The target is the bacterial PTS glucose transporter subunit IIA.

Target sequence: MSIFRKRRKATPLTIAAPVSGEIIDIADVPDPVFAGKHMGPGFAVAPVSGDFTSPIDGLVMLVAPTLHAVSLRADNGAEVLVHVGVDTVELKGEGFTAHVNEGDRVRTGDPLLSVDLDSIRPRVPSLISPVVVTNAAGFTISERSNDPASVLSVTAG

Starting binder sequence: GVDYEEEFEKVKKKFLEEVDKNPKLKKNKKKMLKTFKKYFDRFEEEHKEELKKLSSDELAEVLEQINQKLLLFLFVNLN

Predicted starting complex, target first:
Amino acid sequence: MSIFRKRRKATPLTIAAPVSGEIIDIADVPDPVFAGKHMGPGFAVAPVSGDFTSPIDGLVMLVAPTLHAVSLRADNGAEVLVHVGVDTVELKGEGFTAHVNEGDRVRTGDPLLSVDLDSIRPRVPSLISPVVVTNAAGFTISERSNDPASVLSVTAG
Amino acid sequence: GVDYEEEFEKVKKKFLEEVDKNPKLKKNKKKMLKTFKKYFDRFEEEHKEELKKLSSDELAEVLEQINQKLLLFLFVNLN
């Protein structure tokens, strides 16, 4: 992947929910960095399943060493972070299994992470899982929908 | 030509601003800055010839992308 090539497509990006559960406004995440949009605008999910899947078609840019977060880049250049729960880095990978590597191409719905929710629930402040656009400058982001197949639309410009 | 050092100082300022906004990064500000310098020194060394070919605007965009990637990496290692 060449960081020296700029690619931008006019096609809107659709961001799906990465996991089954209640879709929540980002402002309601019990973590001030996410709730204050310091990582970017987005939404969150209160998960009822540990099967986290890709919210977009794109390229896997980063898999956290402790497997609790994955960042992806869409063809229109938007970068999306899926972060499981709050303070989950502290679990040091316990309860997480990654199904992707950095450099993999994925489609919406492809497995990213398997999370043992019952195991981790008592060990962290919250399982509410943010999904944020980390490079939101230069993109127009829609209002949040409750349709899990299309929670946000992100367009270059 | 293009002045890599000038554009580097712009992204360094932006990096430190982002560190100051994030309490977990801010607690470790000296370490964050040390990591920043090491990461960008390595990037410049590895891509020296490619960087020379960029316009000022292209260089600024590349360094901003690297800056964003580094900030994200540091964030997920602390959160």

All structures and outcomes here are computed predictions rather than measurements, so real binding may differ.

## Round 1: Positions 22 and 78

What does N22H + L78V do to the starting binder?

Predicted affinity holds about steady, so the starting design remains the parent sequence, the one that receives the next mutations. In a binder loop, H22 keeps the asparagine's contact with target V33 and adds target M39. Position 78, in helix 3, only grazes target V89 with either side chain.

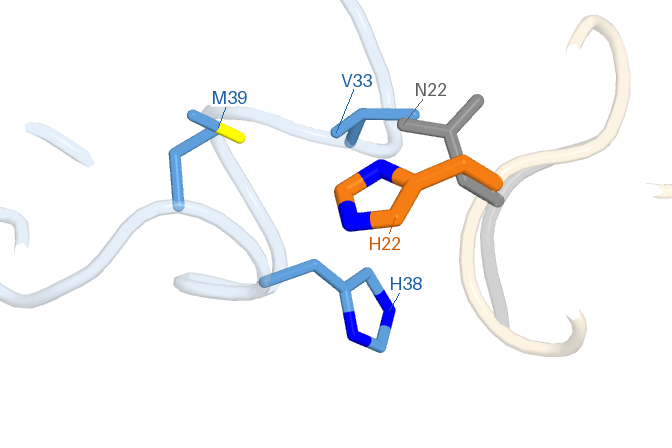
N22H with target V33, H38 and M39, showing the old side chain in gray, the new in orange and target residues in blue. Each close-up shows one of several predicted models, with close polar atoms joined by dashes; the discussion ignores those that don't recur across predictions.

## Round 2: Positions 66 and 79

How does I66M + N79F fare?

Predicted affinity falls, and the pair is dropped. At the binder's C-terminus, F79 keeps a backbone hydrogen bond to target H83, adds one to target V89 and meets target V33. M66, however, loses the isoleucine's packing against target I3, which may outweigh those gains.

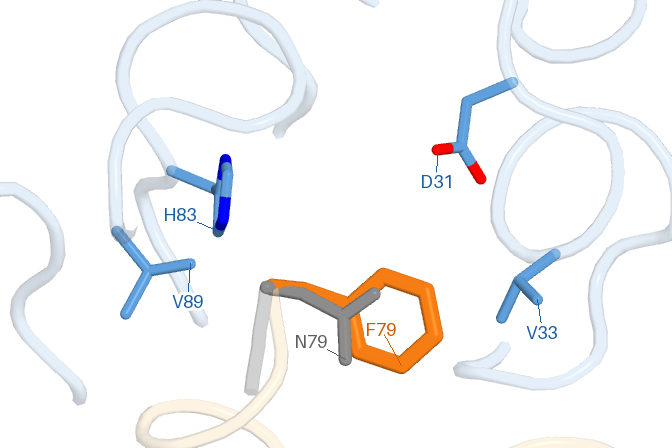
N79F with target D31, V33, H83 and V89.

## Round 3: Positions 65 and 79

What follows from Q65I + N79K?

Predicted affinity falls sharply, and the parent sequence stays. Previously, binder Q65 brushed target I3 and the backbone of N79 bonded to target H83. The variant cannot be placed reliably on the target, so its contacts offer no explanation.

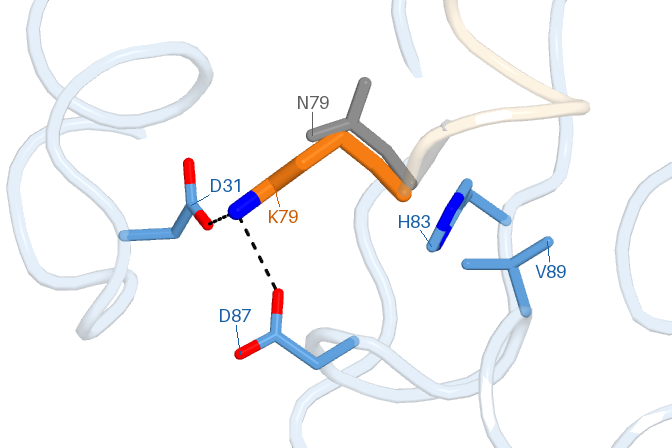
N79K with target D31, H83, D87 and V89.

## Round 4: Positions 65, 72 and 79

What about Q65I + L72N + N79Q?

This is expected to be a much weaker binder and is set aside. Its binding geometry is uncertain. Binder L72 rested against target L81, a nonpolar neighbor that probably suits asparagine poorly, but the other mutations may also contribute.

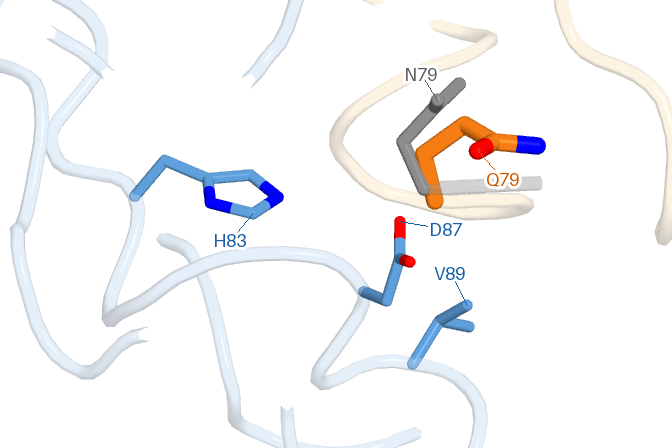
N79Q with target H83, D87 and V89.

## Round 5: Positions 65, 68 and 69

How does the binder respond to Q65K + Q68R + K69R?

Predicted affinity rises, and this becomes the parent sequence. These helix 3 positions previously made little or no contact. Now K65 lies against target I3 and hydrogen-bonds to the backbone of target R5, R68 meets target N135, and R69 reaches target I3 despite the nearby positive charge of target R73. Longer reach plausibly helps, though no single mutation can be credited.

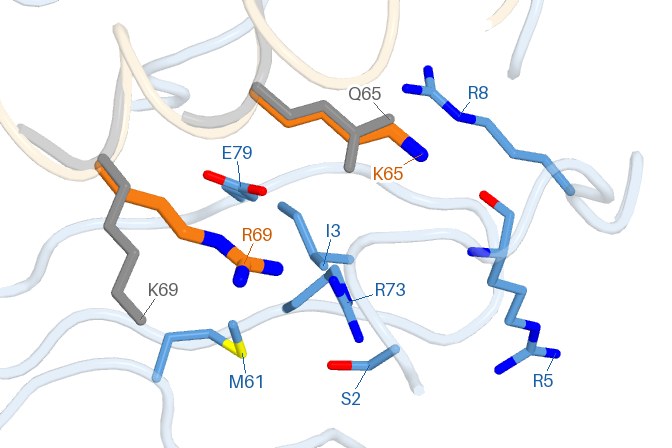
Q65K and K69R with target residues including I3, R5, R73 and E79.

## Round 6: Positions 22 and 69

What is the effect of N22S + R69H?

Predicted affinity hardly moves, and neither mutation is kept. Binder H69 exchanges target I3 for target L62 and avoids the like charge of target R73. Meanwhile, binder S22 only skims target V33, and binder V76 loses target L62. Gains and losses may cancel.

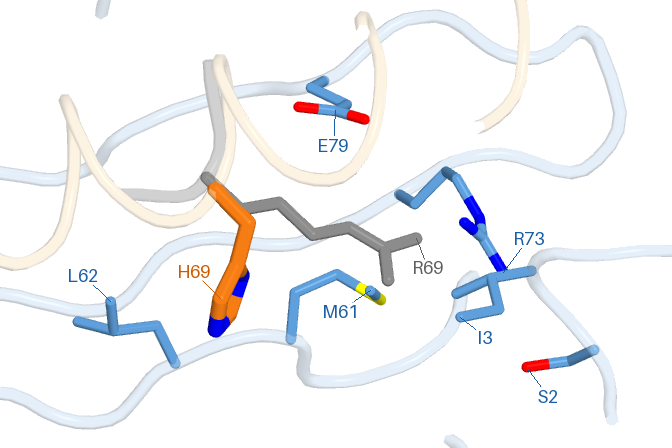
R69H with target residues including I3, L62 and R73.

## Round 7: Position 79

What happens with N79H alone?

Predicted affinity is essentially unchanged, so N79 stays. Histidine preserves the backbone hydrogen bond to target H83 and adds packing against target V33, with no evident benefit.

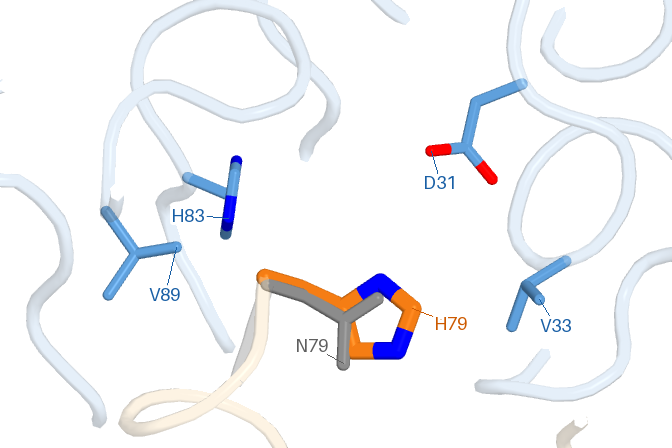
N79H with target D31, V33, H83 and V89.

## Round 8: Positions 50 and 66

Where does E50W + I66T lead?

Predicted affinity decreases steeply, and both mutations are discarded. In the parent sequence, E50 of helix 2 lies against target F4, and I66 against target I3. The variant has no dependable modelled position. Tryptophan may crowd this patch, or threonine may be too polar for it.

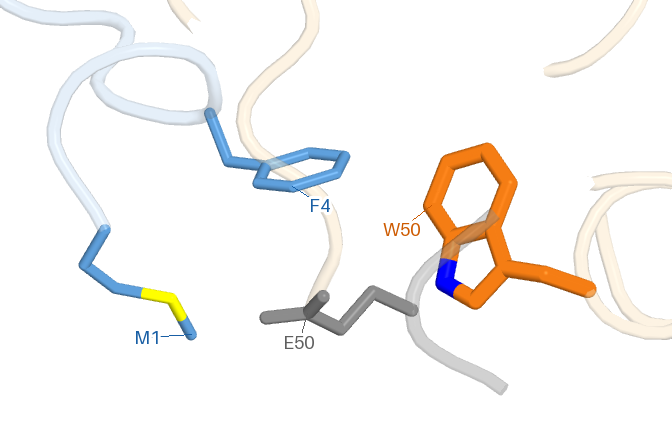
E50W with target M1 and F4, the variant overlaid on the earlier design's pose.

## Round 9: Position 69

How does R69Q compare with the parent sequence?

It is expected to bind about equally well, and R69 is retained. Glutamine removes the charge near target R73 but only brushes target I3 and M61. Relief from repulsion may offset the lost packing on I3.

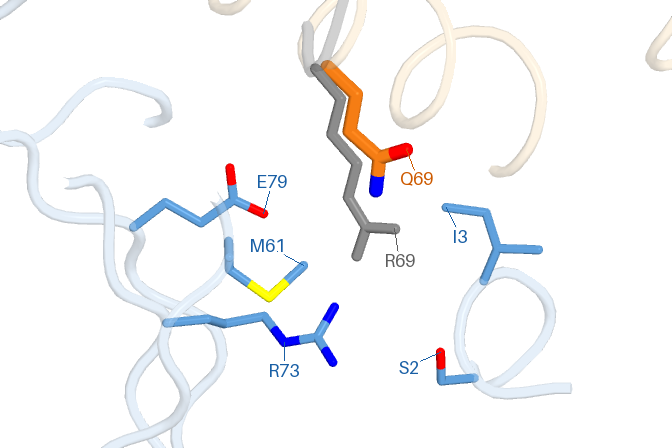
R69Q with target residues including I3, M61, R73 and E79.

## Round 10: Positions 43, 66 and 76

What comes of F43M + I66V + V76M?

Predicted affinity stays about level, leaving the parent sequence in place. Binder M76 keeps target L62 and A64 and extends to target A69, V70 and S71, but lacks the backbone hydrogen bond to target H68. Binder M43 loses target F4, while both M43 and V66 still touch target I3. These hydrophobic swaps appear tolerated as a group.

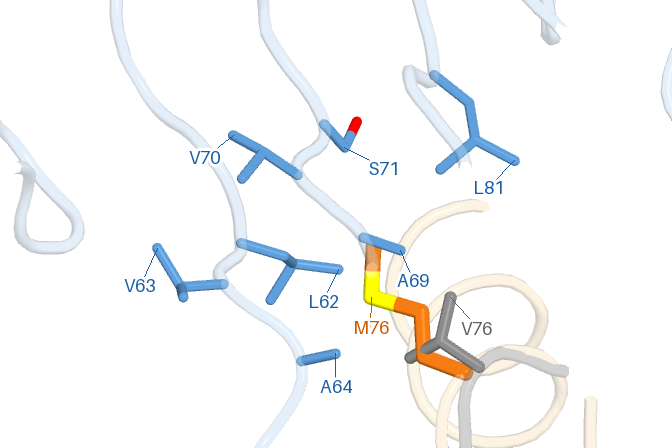
V76M with target residues including L62, A64, A69, V70 and S71.

## Round 11: Position 24

What does K24E do?

Predicted affinity falls a long way, so K24 stays. This helix 2 lysine forms a salt bridge with target D87. Glutamate would set one negative charge against another, a likely cause of the loss, although the variant's placement is too uncertain to show it.

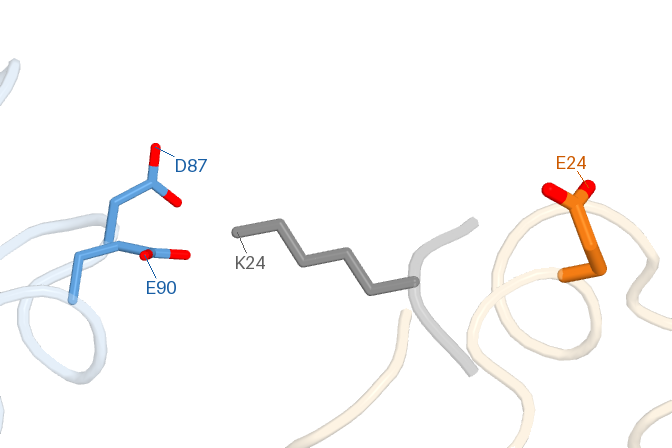
K24E with target D87 and E90, the variant overlaid on the earlier design's pose.

## Round 12: Position 72

How does L72V turn out?

Predicted affinity increases, and V72 joins the parent sequence. Valine keeps the contact with target L81 and adds target T134. Nearby, binder R69 gains target E79 and binder V76 gains target L81. A smaller side chain that is still nonpolar may let helix 3 settle more snugly.

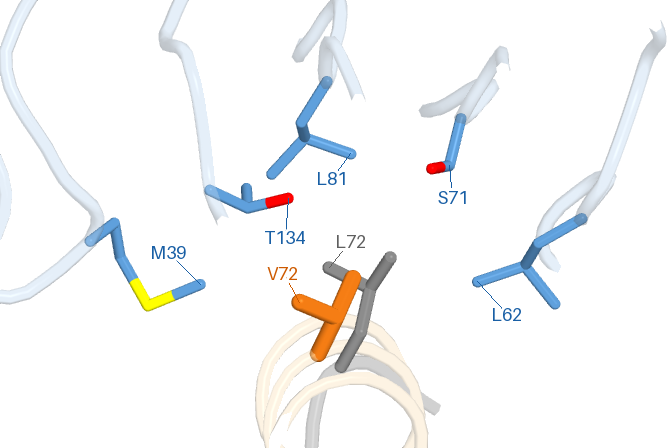
L72V with target M39, L62, S71, L81 and T134.

## Round 13: Positions 51 and 75

What is predicted for L51Q + F75M?

A far weaker binder is expected, and the variant is dropped. Binder L51 covered target F4, while F75 sat against target V33, F34 and M39. No trustworthy complex emerges, so the loss could stem from disturbing either hydrophobic patch, or both.

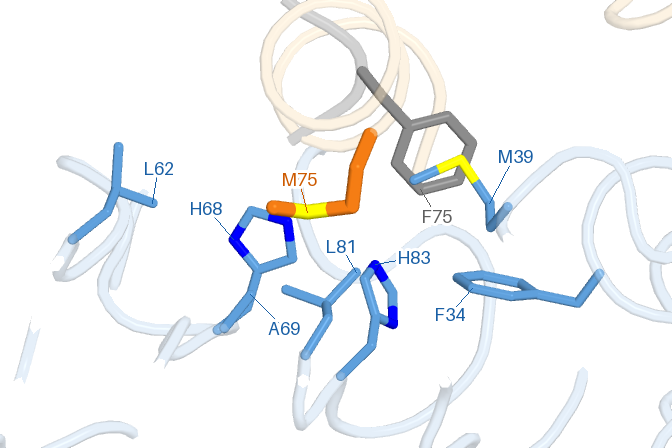
F75M with target residues including F34, M39, L81 and H83.

## Round 14: Positions 22, 68 and 72

What results from N22D + R68N + V72L?

Predicted affinity decreases, and the parent sequence stands. Binder D22 still meets target V33, but N68 loses the arginine's hydrogen bonds to the backbone of target H38 and T134. L72 gives up target T134, and binder R69 parts from target E79. Undoing round 12 probably accounts for some of the decline.

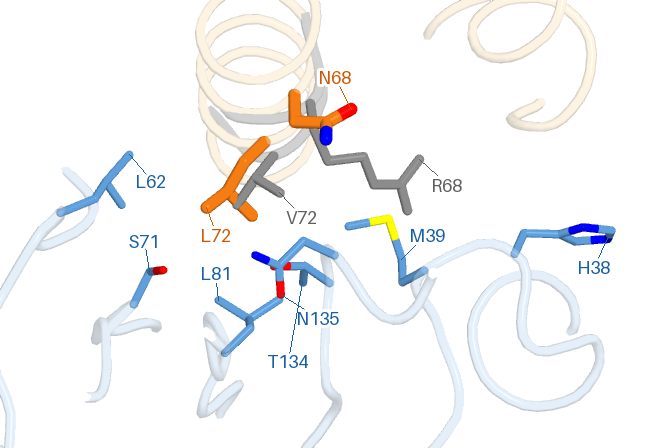
V72L and R68N with target residues including H38, L81, T134 and N135.

## Round 15: Positions 75, 77 and 79

How does F75L + N77S + N79F perform?

Predicted affinity falls markedly, and none of the mutations carries forward. Binder L75 keeps target M39 but loses target V33 and F34, and position 77 remains marginal. Binder F79 gains backbone hydrogen bonds with target D87, T88 and V89 while losing the one to target H83. The missing ring at 75 is a plausible cause, though it is not tested alone.

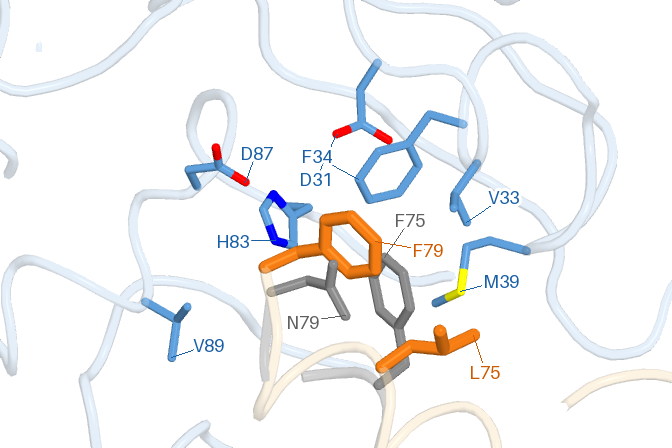
N79F and F75L with target residues including V33, F34, M39, H83 and V89.

## Round 16: Positions 66 and 78

What does I66L + L78Y bring?

This is expected to be a stronger binder and becomes the parent sequence. The direct contacts do not explain why: position 66 still rests on target I3, and 78 still only grazes target V89. Elsewhere, binder F75 gains target L81 and N77 gains target P65, while binder F73 and V76 lose packing, suggesting a subtle shift of helix 3.

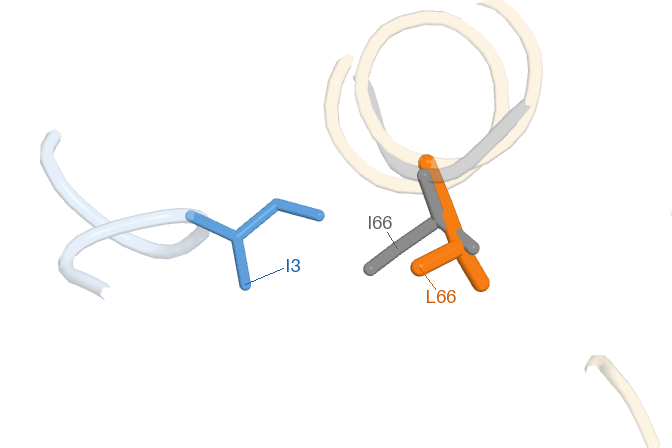
I66L with target I3.

## Round 17: Positions 22, 54 and 75

What happens with N22W + L54V + F75I?

Predicted affinity decreases greatly, and the set is rejected. Binder W22 spreads over target V33, H38 and M39, and V54 keeps target F4. But I75 touches only target M39, whereas phenylalanine also reached target V33, F34, L81 and H83. The salt bridge from binder E58 to target K6 disappears too. Losing the ring is again a likely contributor.

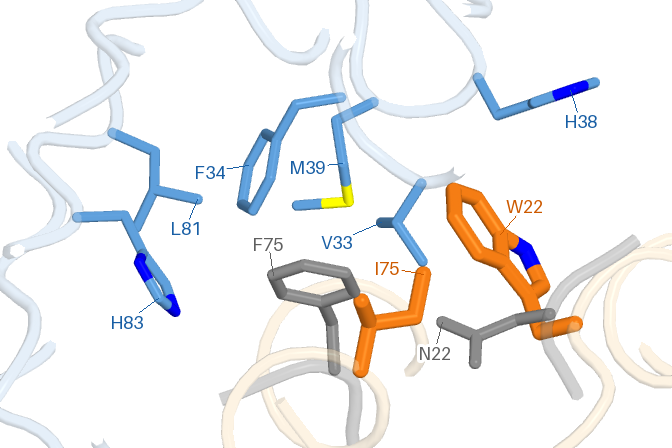
F75I and N22W with target V33, F34, H38, M39, L81 and H83.

## Round 18: Position 75

What does F75Y do on its own?

Predicted affinity falls, so F75 is kept. Tyrosine retains target V33, F34 and M39 and hydrogen-bonds to target D31, but loses target L81 and H83. Accommodating the hydroxyl may draw the ring out of its preferred seat.

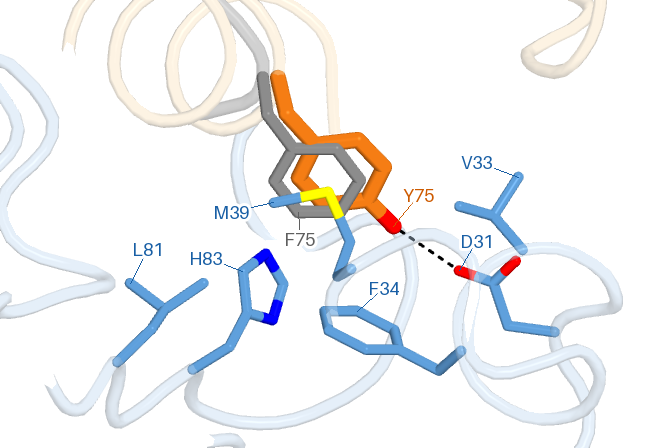
F75Y with target D31, V33, F34, M39, L81 and H83.

## What does this target want from a binder?

The best design carries Q65K + I66L + Q68R + K69R + L72V + L78Y and is expected to be a much stronger binder than the starting one.

Final sequence: GVDYEEEFEKVKKKFLEEVDKNPKLKKNKKKMLKTFKKYFDRFEEEHKEELKKLSSDELAEVLEKLNRRLLVFLFVNYN

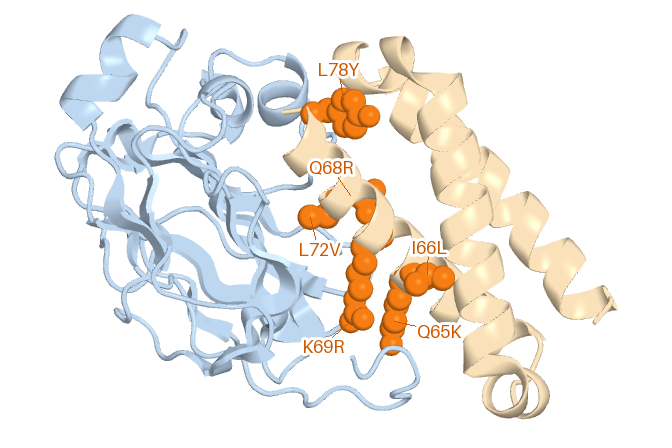
The final complex, with the target pale blue, the binder pale orange and side chains that differ from the start as orange spheres.

The predictions favor covering two hydrophobic areas. At one, binder F75 sits among target V33, F34, M39, L81 and H83, supported by a compact valine at 72 and a nonpolar residue at 76 against target L62 and A64. At the other, binder F43, L51, L54, V62 and L66 gather around target I3 and F4, with H47 and E50 alongside.

Around these areas, they favor lysine at binder position 24, facing target D87 and E90, and long basic side chains at 65 and 68 that reach the target's backbone. Binder E58 pairs with target K6 and binder R69 with target E79, although position 69 tolerates substitution in earlier rounds.

The predictions argue most directly against a negative charge at 24 and tyrosine at 75. Every other replacement of F75 tried, and polar residues at 51, 66 or 72, accompany large predicted losses, though always alongside other mutations. Extra contacts at 22 or 79 bring no predicted gain in any variant tried.